# Designing a minibinder against a RelE/ParE family toxin

The surface this binder covers is made of the target's N-terminus and first strand, a helix face rich in charged side chains, and a short helical stretch leading into another strand. The target is a type II toxin-antitoxin system RelE/ParE family toxin from Trichonephila, or possibly one domain of it. Every structure and outcome here comes from prediction, with nothing measured at the bench.

Target sequence: MYTIVYAKTARDIFSNLCGRQKDHLELTKEKLVEDPYRHSKPLKGKDHKGVRSARFGRHRILLRVDQEMSQVTIVGGDDRGRVYLH

Starting binder, a helical protein of 93 residues: MKNFTKDQKVLYNAMSAYIEILKELGFTRKELKKEFKKDPRESIRRAYVAVMKSNGINPDRFKKQFEKMLDKQSDEELKEIIDEGLKKVFGPQ

Co-folded model of the target and the binder:
């Protein structure tokens, strides 16, 4: 069971989602609470070391996992193939 | 950090995240310590609920699993978890 927190710079990245997109985000977060490694993939690219992504619809959650502390930190998001690290 | 068990780390993470939220709302370390002393077990329940709600997750989804972790802990262990959470967010003193 993992705790999900936002990095300070990423706190508002999903604030503009509509109801359906918001529901998909919340379901994806539930999966990340259970097993973030099973429900995310390493993000490709040399400048994203240790960053993973989890897809919900056309969007992505960008996250880091601290397995020792059982914590997921949301560090960014993606809209239609663009990646925003905050 | 103390030799917390895996379950204690989950409780500590929830508590630390909650303390961070309360600090940003303007609560001081002294105010929070006084409030948490009243009922350490209920304070950690509130932390779980607040963190789940902040993520849009229904707290009932994982409540049974969380309550099992919480019920294993003595009151002294919960006080230690709270003190470590306050220390993490506010610093050693």
């Amino acid at each position: 069971m993992y705790t999900i927190v936002y990095a300070k710079t990423a706190r508002d990245i999903f604030s503009n989602l509509c109801g359906r997109q918001k529901d998909h985000l919340e379901l994806t977060k539930e999966k990340l609470v259970e097993d973030p490694y099973r429900h995310s993939k390493p993000l490709k690219g040399k400048d994203h070391k240790g960053v993973r992504s989890a897809r919900f619809g056309r969007h992505r959650i960008l996250l880091r996992v601290d397995q020792e502390m059982s914590q997921v930190t949301i560090v960014g998001g993606d809209d239609r193939g663009r990646v925003y690290l905050h | 950090m103390k030799n917390f068990t895996k379950d204690q780390k989950v409780l500590y993470n929830a508590m630390s995240a909650y303390i961070e939220i309360l600090k940003e709302l303007g609560f001081t370390r002294k105010e929070l310590k006084k409030e948490f002393k009243k009922d350490p077990r209920e304070s950690i329940r509130r932390a779980y609920v607040a963190v789940m709600k902040s993520n849009g997750i229904n707290p009932d989804r994982f409540k049974k699993q969380f309550e099992k972790m919480l019920d294993k802990q003595s009151d002294e262990e919960l006080k230690e978890i709270i003190d470590e959470g306050l220390k993490k967010v506010f610093g050693p003193q």

Each step makes swaps in the template, meaning the best design so far, and is judged against it. Residues belong to the binder unless marked as the target's, which matters because both chains have an M1 and an M69.

Step 1. E24F + I57K ranks far lower, so the template stays. In the template, E24 on helix 1 forms a salt bridge with target R11, while the loop residue I57 rests against target K29 and E30. The variant cannot be placed reliably. Phenylalanine cannot keep the charge pair, and lysine may be repelled by target K29, so either swap could be responsible.

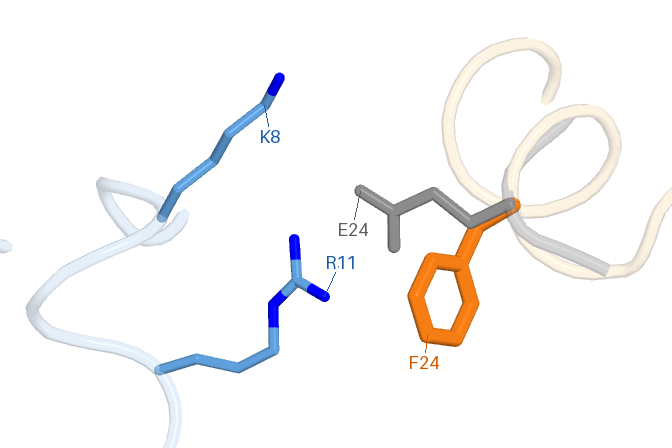
E24F laid onto the template's pose near target K8 and R11, with the old side chain gray, the new one orange and target residues blue. The close-ups each come from a single predicted structure, whose polar contacts are dashed; the discussion ignores those that don't recur across predictions.

Step 2. M1V + F62V underperforms badly in silico and is dropped, with no dependable binding mode predicted. The template's M1 lies against target M69, and F62 on helix 4 spans target M1, E30, V33 and E34. Valine is probably too small to cover that patch, although the change at the binder's N-terminus may also count.

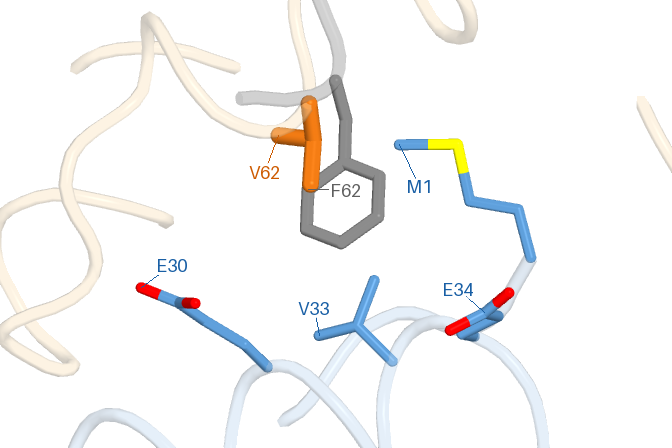
F62V beside target M1, E30, V33 and E34.

Step 3. A17L + Q65E outperforms the template in silico and replaces it. On helix 1, A17 only grazes target V5, whereas leucine reaches far enough for a real hydrophobic contact. On helix 4, E65 still leans on target M1 and adds a hydrogen bond to its backbone, where an acid may suit the chain's positive amino terminus. F66 loses touch with target M1. Either swap, or both, could explain the gain.

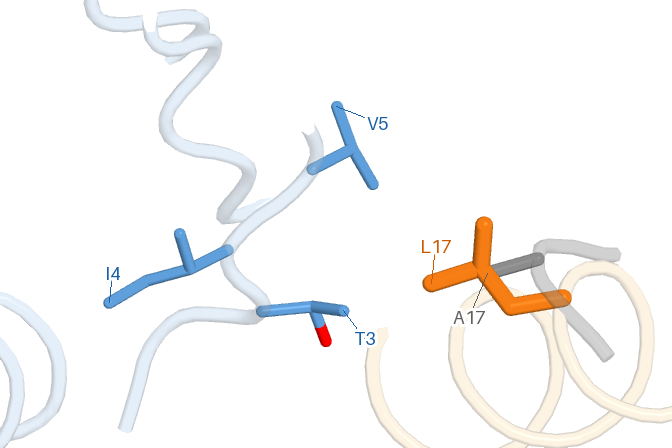
A17L beside target T3, I4 and V5.

Step 4. K6M + Y12F is less likely to bind, by the model, and is set aside. K6 on helix 1 donates a hydrogen bond to the backbone of target Q67. Methionine cannot, and merely brushes target Q67, E68 and S70. F12 meets target M69 as tyrosine does. Elsewhere, K9 loses its salt bridge to target E68 and V10 its contact with target M1, suggesting that this end of the helix loosens.

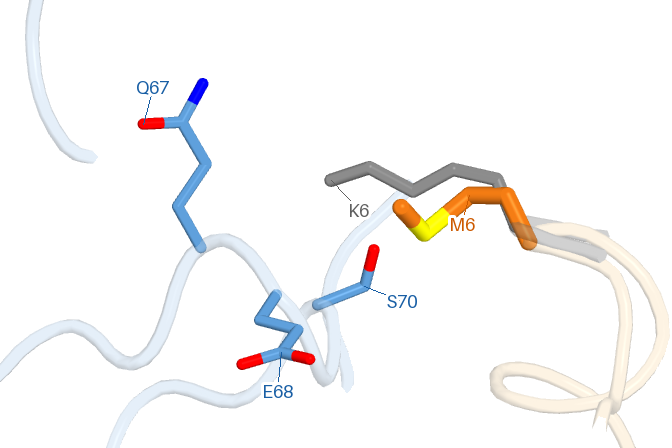
K6M beside target Q67, E68 and S70.

Step 5. K9P + V10I ranks higher and becomes the template. Proline, often tolerated near the start of a helix, keeps the contact with target M69 but gives up lysine's salt bridge and backbone hydrogen bond to target E68. Isoleucine extends position 10 from target M1 alone to target Y2 and S70 as well. T5 now touches target M69, and N13 gains a hydrogen bond to target T3. The closer fit plausibly outweighs the lost polar bonds.

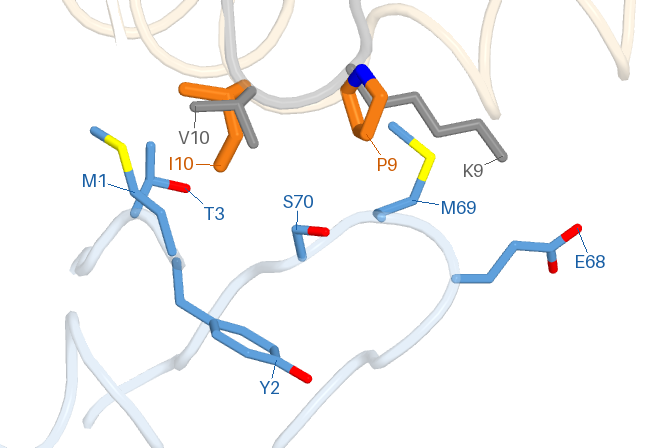
V10I and K9P beside target M1, Y2, T3, E68, M69 and S70.

Step 6. I10Q + M52F underperforms in silico, leaving the template in place. Q10 hydrogen-bonds to target S70 and the backbone of target M1, but no longer reaches target Y2, and N13 loses its bond to target T3. On helix 3, F52 presses against target M1 and V33, where methionine only skims target M1, and F66 regains target M1. New contacts do not guarantee a better design: burying a polar amide may cost more than its bonds repay, or the ring may crowd its neighbours.

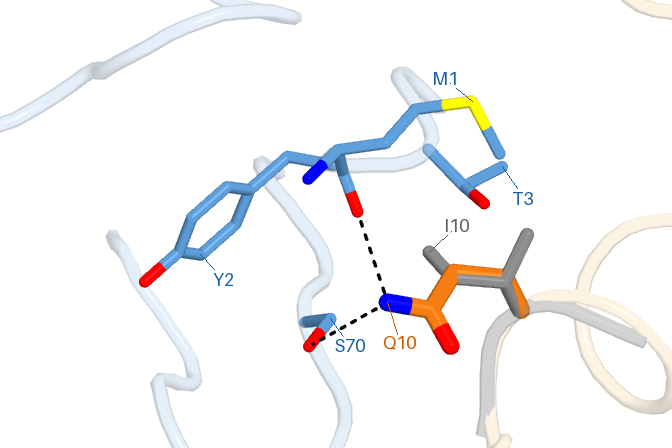
I10Q beside target M1, Y2, T3 and S70.

Step 7. N55F + F62V ranks much lower and is discarded, its position on the target uncertain. The template's N55, on helix 3, fits against target I4 and K29, hydrogen-bonding to the backbone of the first and also to the second. A phenyl ring cannot make those bonds. Because F62 again shrinks to valine, the loss cannot be assigned to position 55 alone.

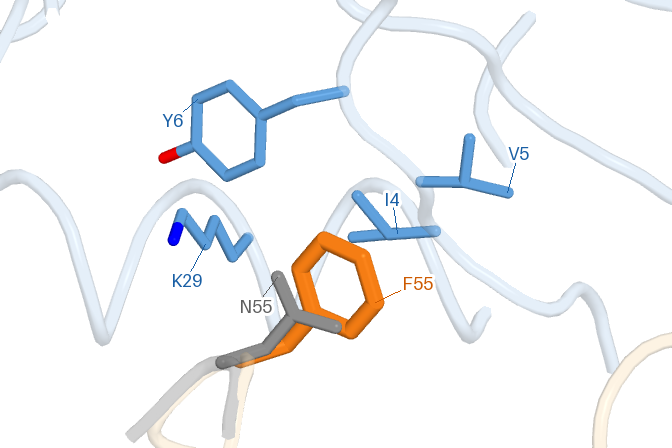
N55F laid onto the template's pose near target I4, V5, Y6 and K29.

Step 8. K2V + T5Y ranks about level with the template, which is retained. Both positions lie in the N-terminal loop. Neither lysine nor valine at position 2 holds a lasting contact, and Y5 touches target M69 just as threonine does. The larger ring finds no new partner.

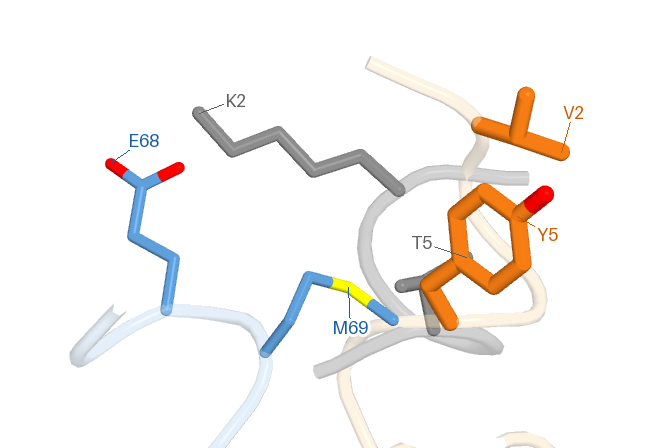
T5Y and K2V with target E68 and M69.

Step 9. With P9A + I10M the design is much less likely to bind, by the model, and neither swap is kept. A9 still meets target M69, but M10 holds only target M1, losing target Y2 and S70. The contact of T5 with target M69 and the bond from N13 to target T3 also disappear. Flexible methionine may fill this site less well than branched isoleucine, and alanine offers neither proline's rigidity nor lysine's charge.

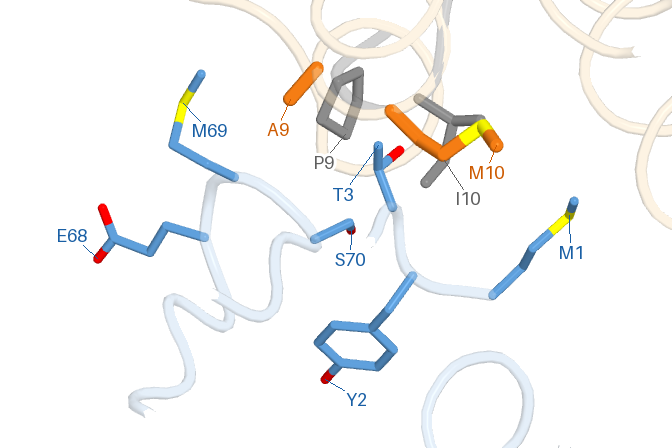
I10M and P9A beside target M1, Y2, T3, E68, M69 and S70.

Step 10. P9K + A14L outperforms the template in silico and is carried forward. The returning K9 restores the salt bridge to target E68 while still lying along target M69. On helix 1, L14 settles against target T3, which alanine hardly reaches, and the binder's M1 picks up target M69. In exchange, T5 leaves target M69, I10 leaves target Y2, and N55 loses its bond to the backbone of target I4. Proline is evidently dispensable, and the gain may come from the charge pair, the leucine or both.

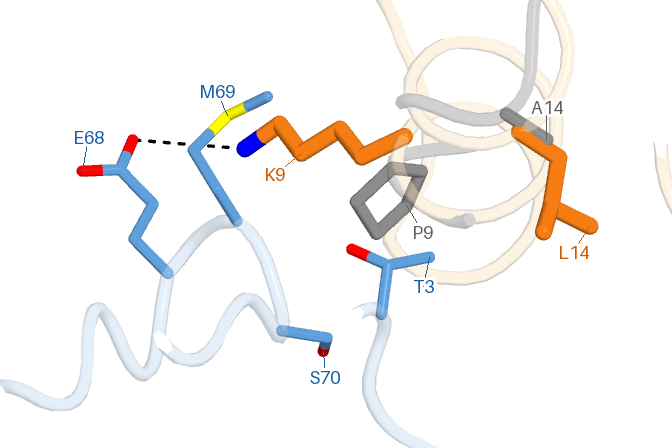
P9K and A14L beside target T3, E68, M69 and S70.

Step 11. N55Q + F62L ranks far below the template and goes no further. Both swaps look conservative, yet no trustworthy complex emerges. Glutamine's extra carbon could misplace the amide that bonds to target K29, and leucine lacks the broad, flat face that F62 presents to target M1, E30, V33 and E34. Shape may matter here as much as chemical class.

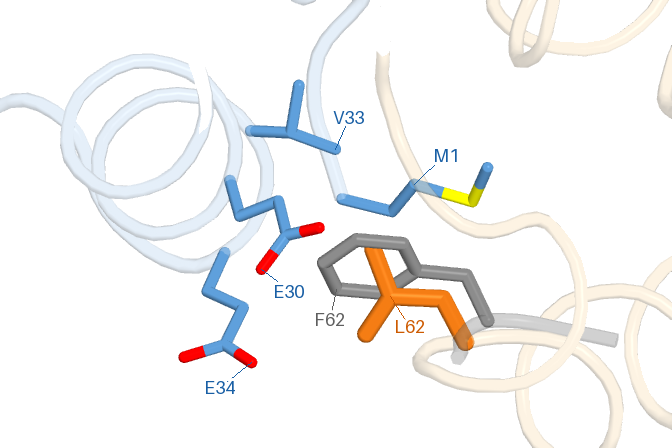
F62L beside target M1, E30, V33 and E34.

Step 12. S16A + I21L performs much the same in silico, so the template stands. These helix 1 positions have no persistent contact with the target before or after, and both new residues suit a helix, which fits the neutral result.

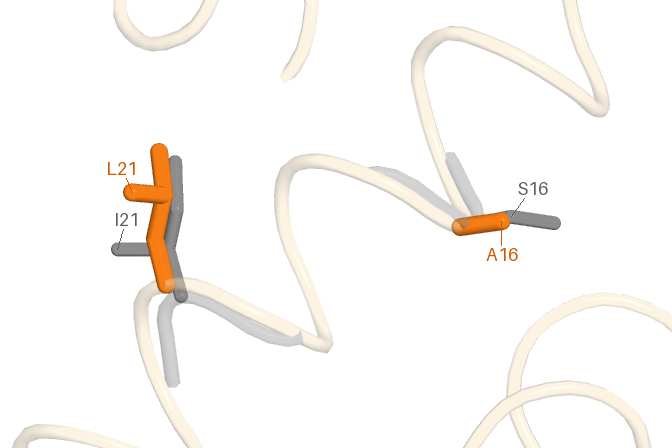
S16A and I21L, with no target residue close enough to be drawn.

Step 13. N13K + I57E is far less likely to bind, by the model, and is rejected without a reliable placement. The compact N13 hydrogen-bonds to target T3 and the backbone of target M69, a bridging role that a long lysine would struggle to fill. Glutamate at 57 replaces a hydrophobic contact with a negative charge beside target E30.

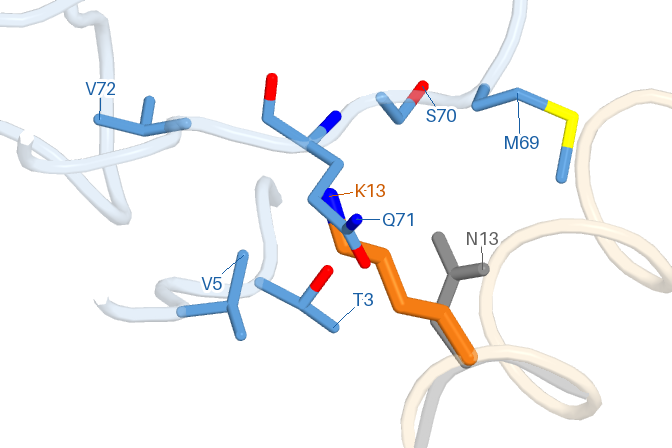
N13K laid onto the template's pose near target T3, V5, M69, S70, Q71 and V72.

Step 14. K6V + I57R underperforms by a wide margin in silico, and the template is unchanged. The model cannot dock the variant with confidence. K6 only skirts target Q67 and S70 in this template, so suspicion falls more on position 57. Designs with either charge there fare poorly, which suggests that the site wants a nonpolar group against the hydrocarbon stems of target K29 and E30.

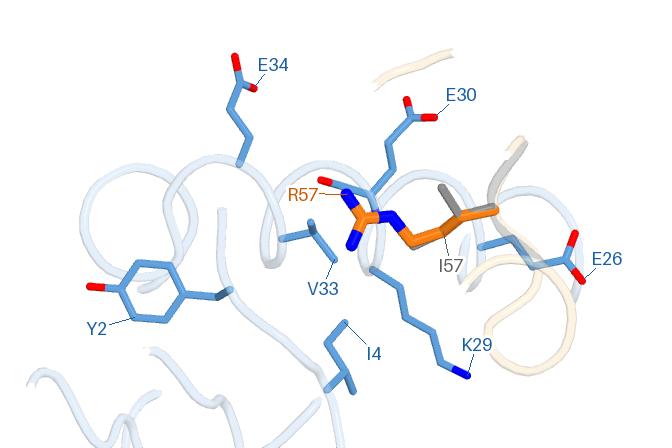
I57R laid onto the template's pose near target Y2, I4, E26, K29, E30, V33 and E34.

Step 15. L14G + R61E ranks far lower and is not adopted, again lacking a credible binding mode. Glycine removes the side chain that covers target T3 and tends to weaken a helix. R61, on helix 4, lies against target E30 and forms a salt bridge with target E34, so reversing its charge probably turns attraction into repulsion.

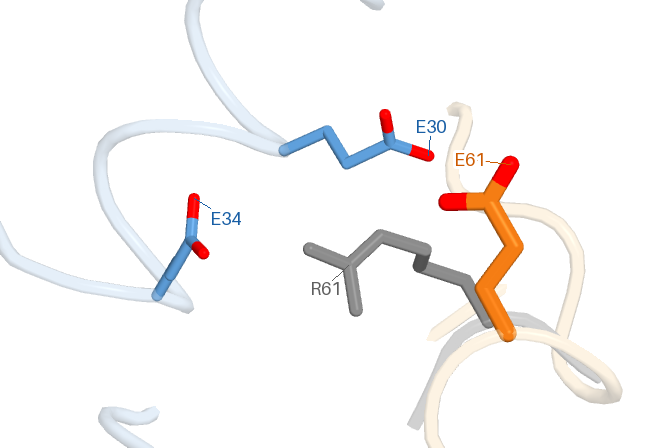
R61E laid onto the template's pose near target E30 and E34.

Step 16. L17G + N55R is much less likely to bind, by the model, so the template remains. The predicted arrangement is too uncertain to read contacts from. Glycine strips away the leucine that meets target V5, and arginine puts a bulky positive group where N55 bonds to the positive target K29. Both are plausible causes.

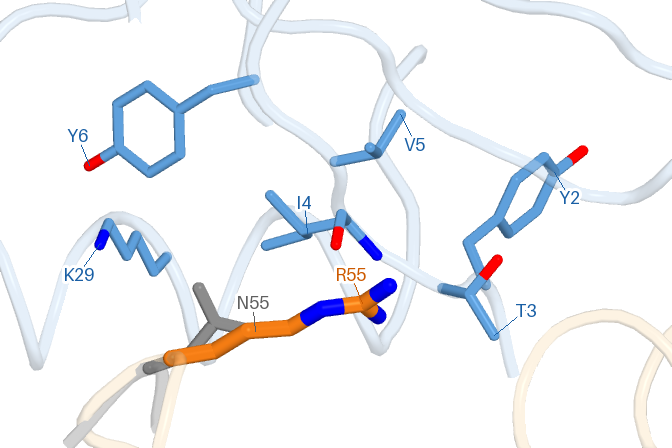
N55R laid onto the template's pose near target Y2, T3, I4, V5, Y6 and K29.

The best design overall is the one from step 10. It differs from the start by V10I + A14L + A17L + Q65E, ranks far higher, and has a confidently predicted interface.

Final sequence: MKNFTKDQKILYNLMSLYIEILKELGFTRKELKKEFKKDPRESIRRAYVAVMKSNGINPDRFKKEFEKMLDKQSDEELKEIIDEGLKKVFGPQ

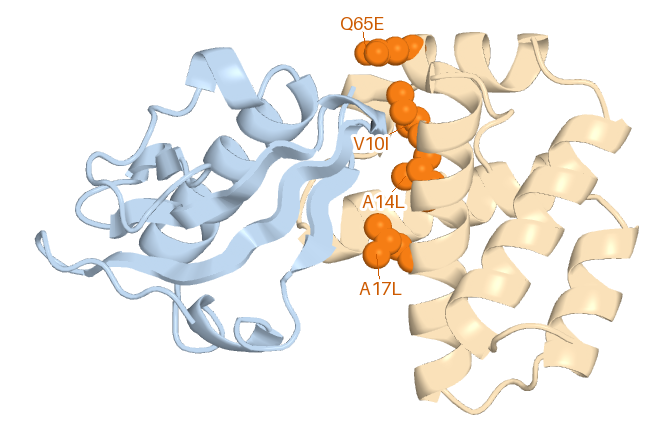
The final complex, with the target pale blue, the binder pale orange and side chains that differ from the start shown as orange spheres.

What does this target want? Every swap is tested in a pair, so preferences at single positions are inferences. Along helix 1, the predictions favor substantial aliphatic side chains: I10 against target M1 and S70, L14 against target T3, and L17 against target V5. Target M1 is a hub, also met by Y48, F62, E65 and the binder's M69, and the aromatic ring at 62 appears hard to replace. The predictions also favor short amides at 13 and 55 for hydrogen bonding, a nonpolar residue at 57, and complementary charges around them: K9 for target E68, E24 for target R11, R61 for target E34, and E65 at the target's N-terminus.

Positions 2, 5, 16 and 21 tolerate the swaps tried. The changes to avoid, on these predictions, are shrinking F62, enlarging N13 or N55, putting a charge at 57, replacing I10 with glutamine or methionine, removing the charge of E24, reversing that of R61, and placing glycine at 14 or 17.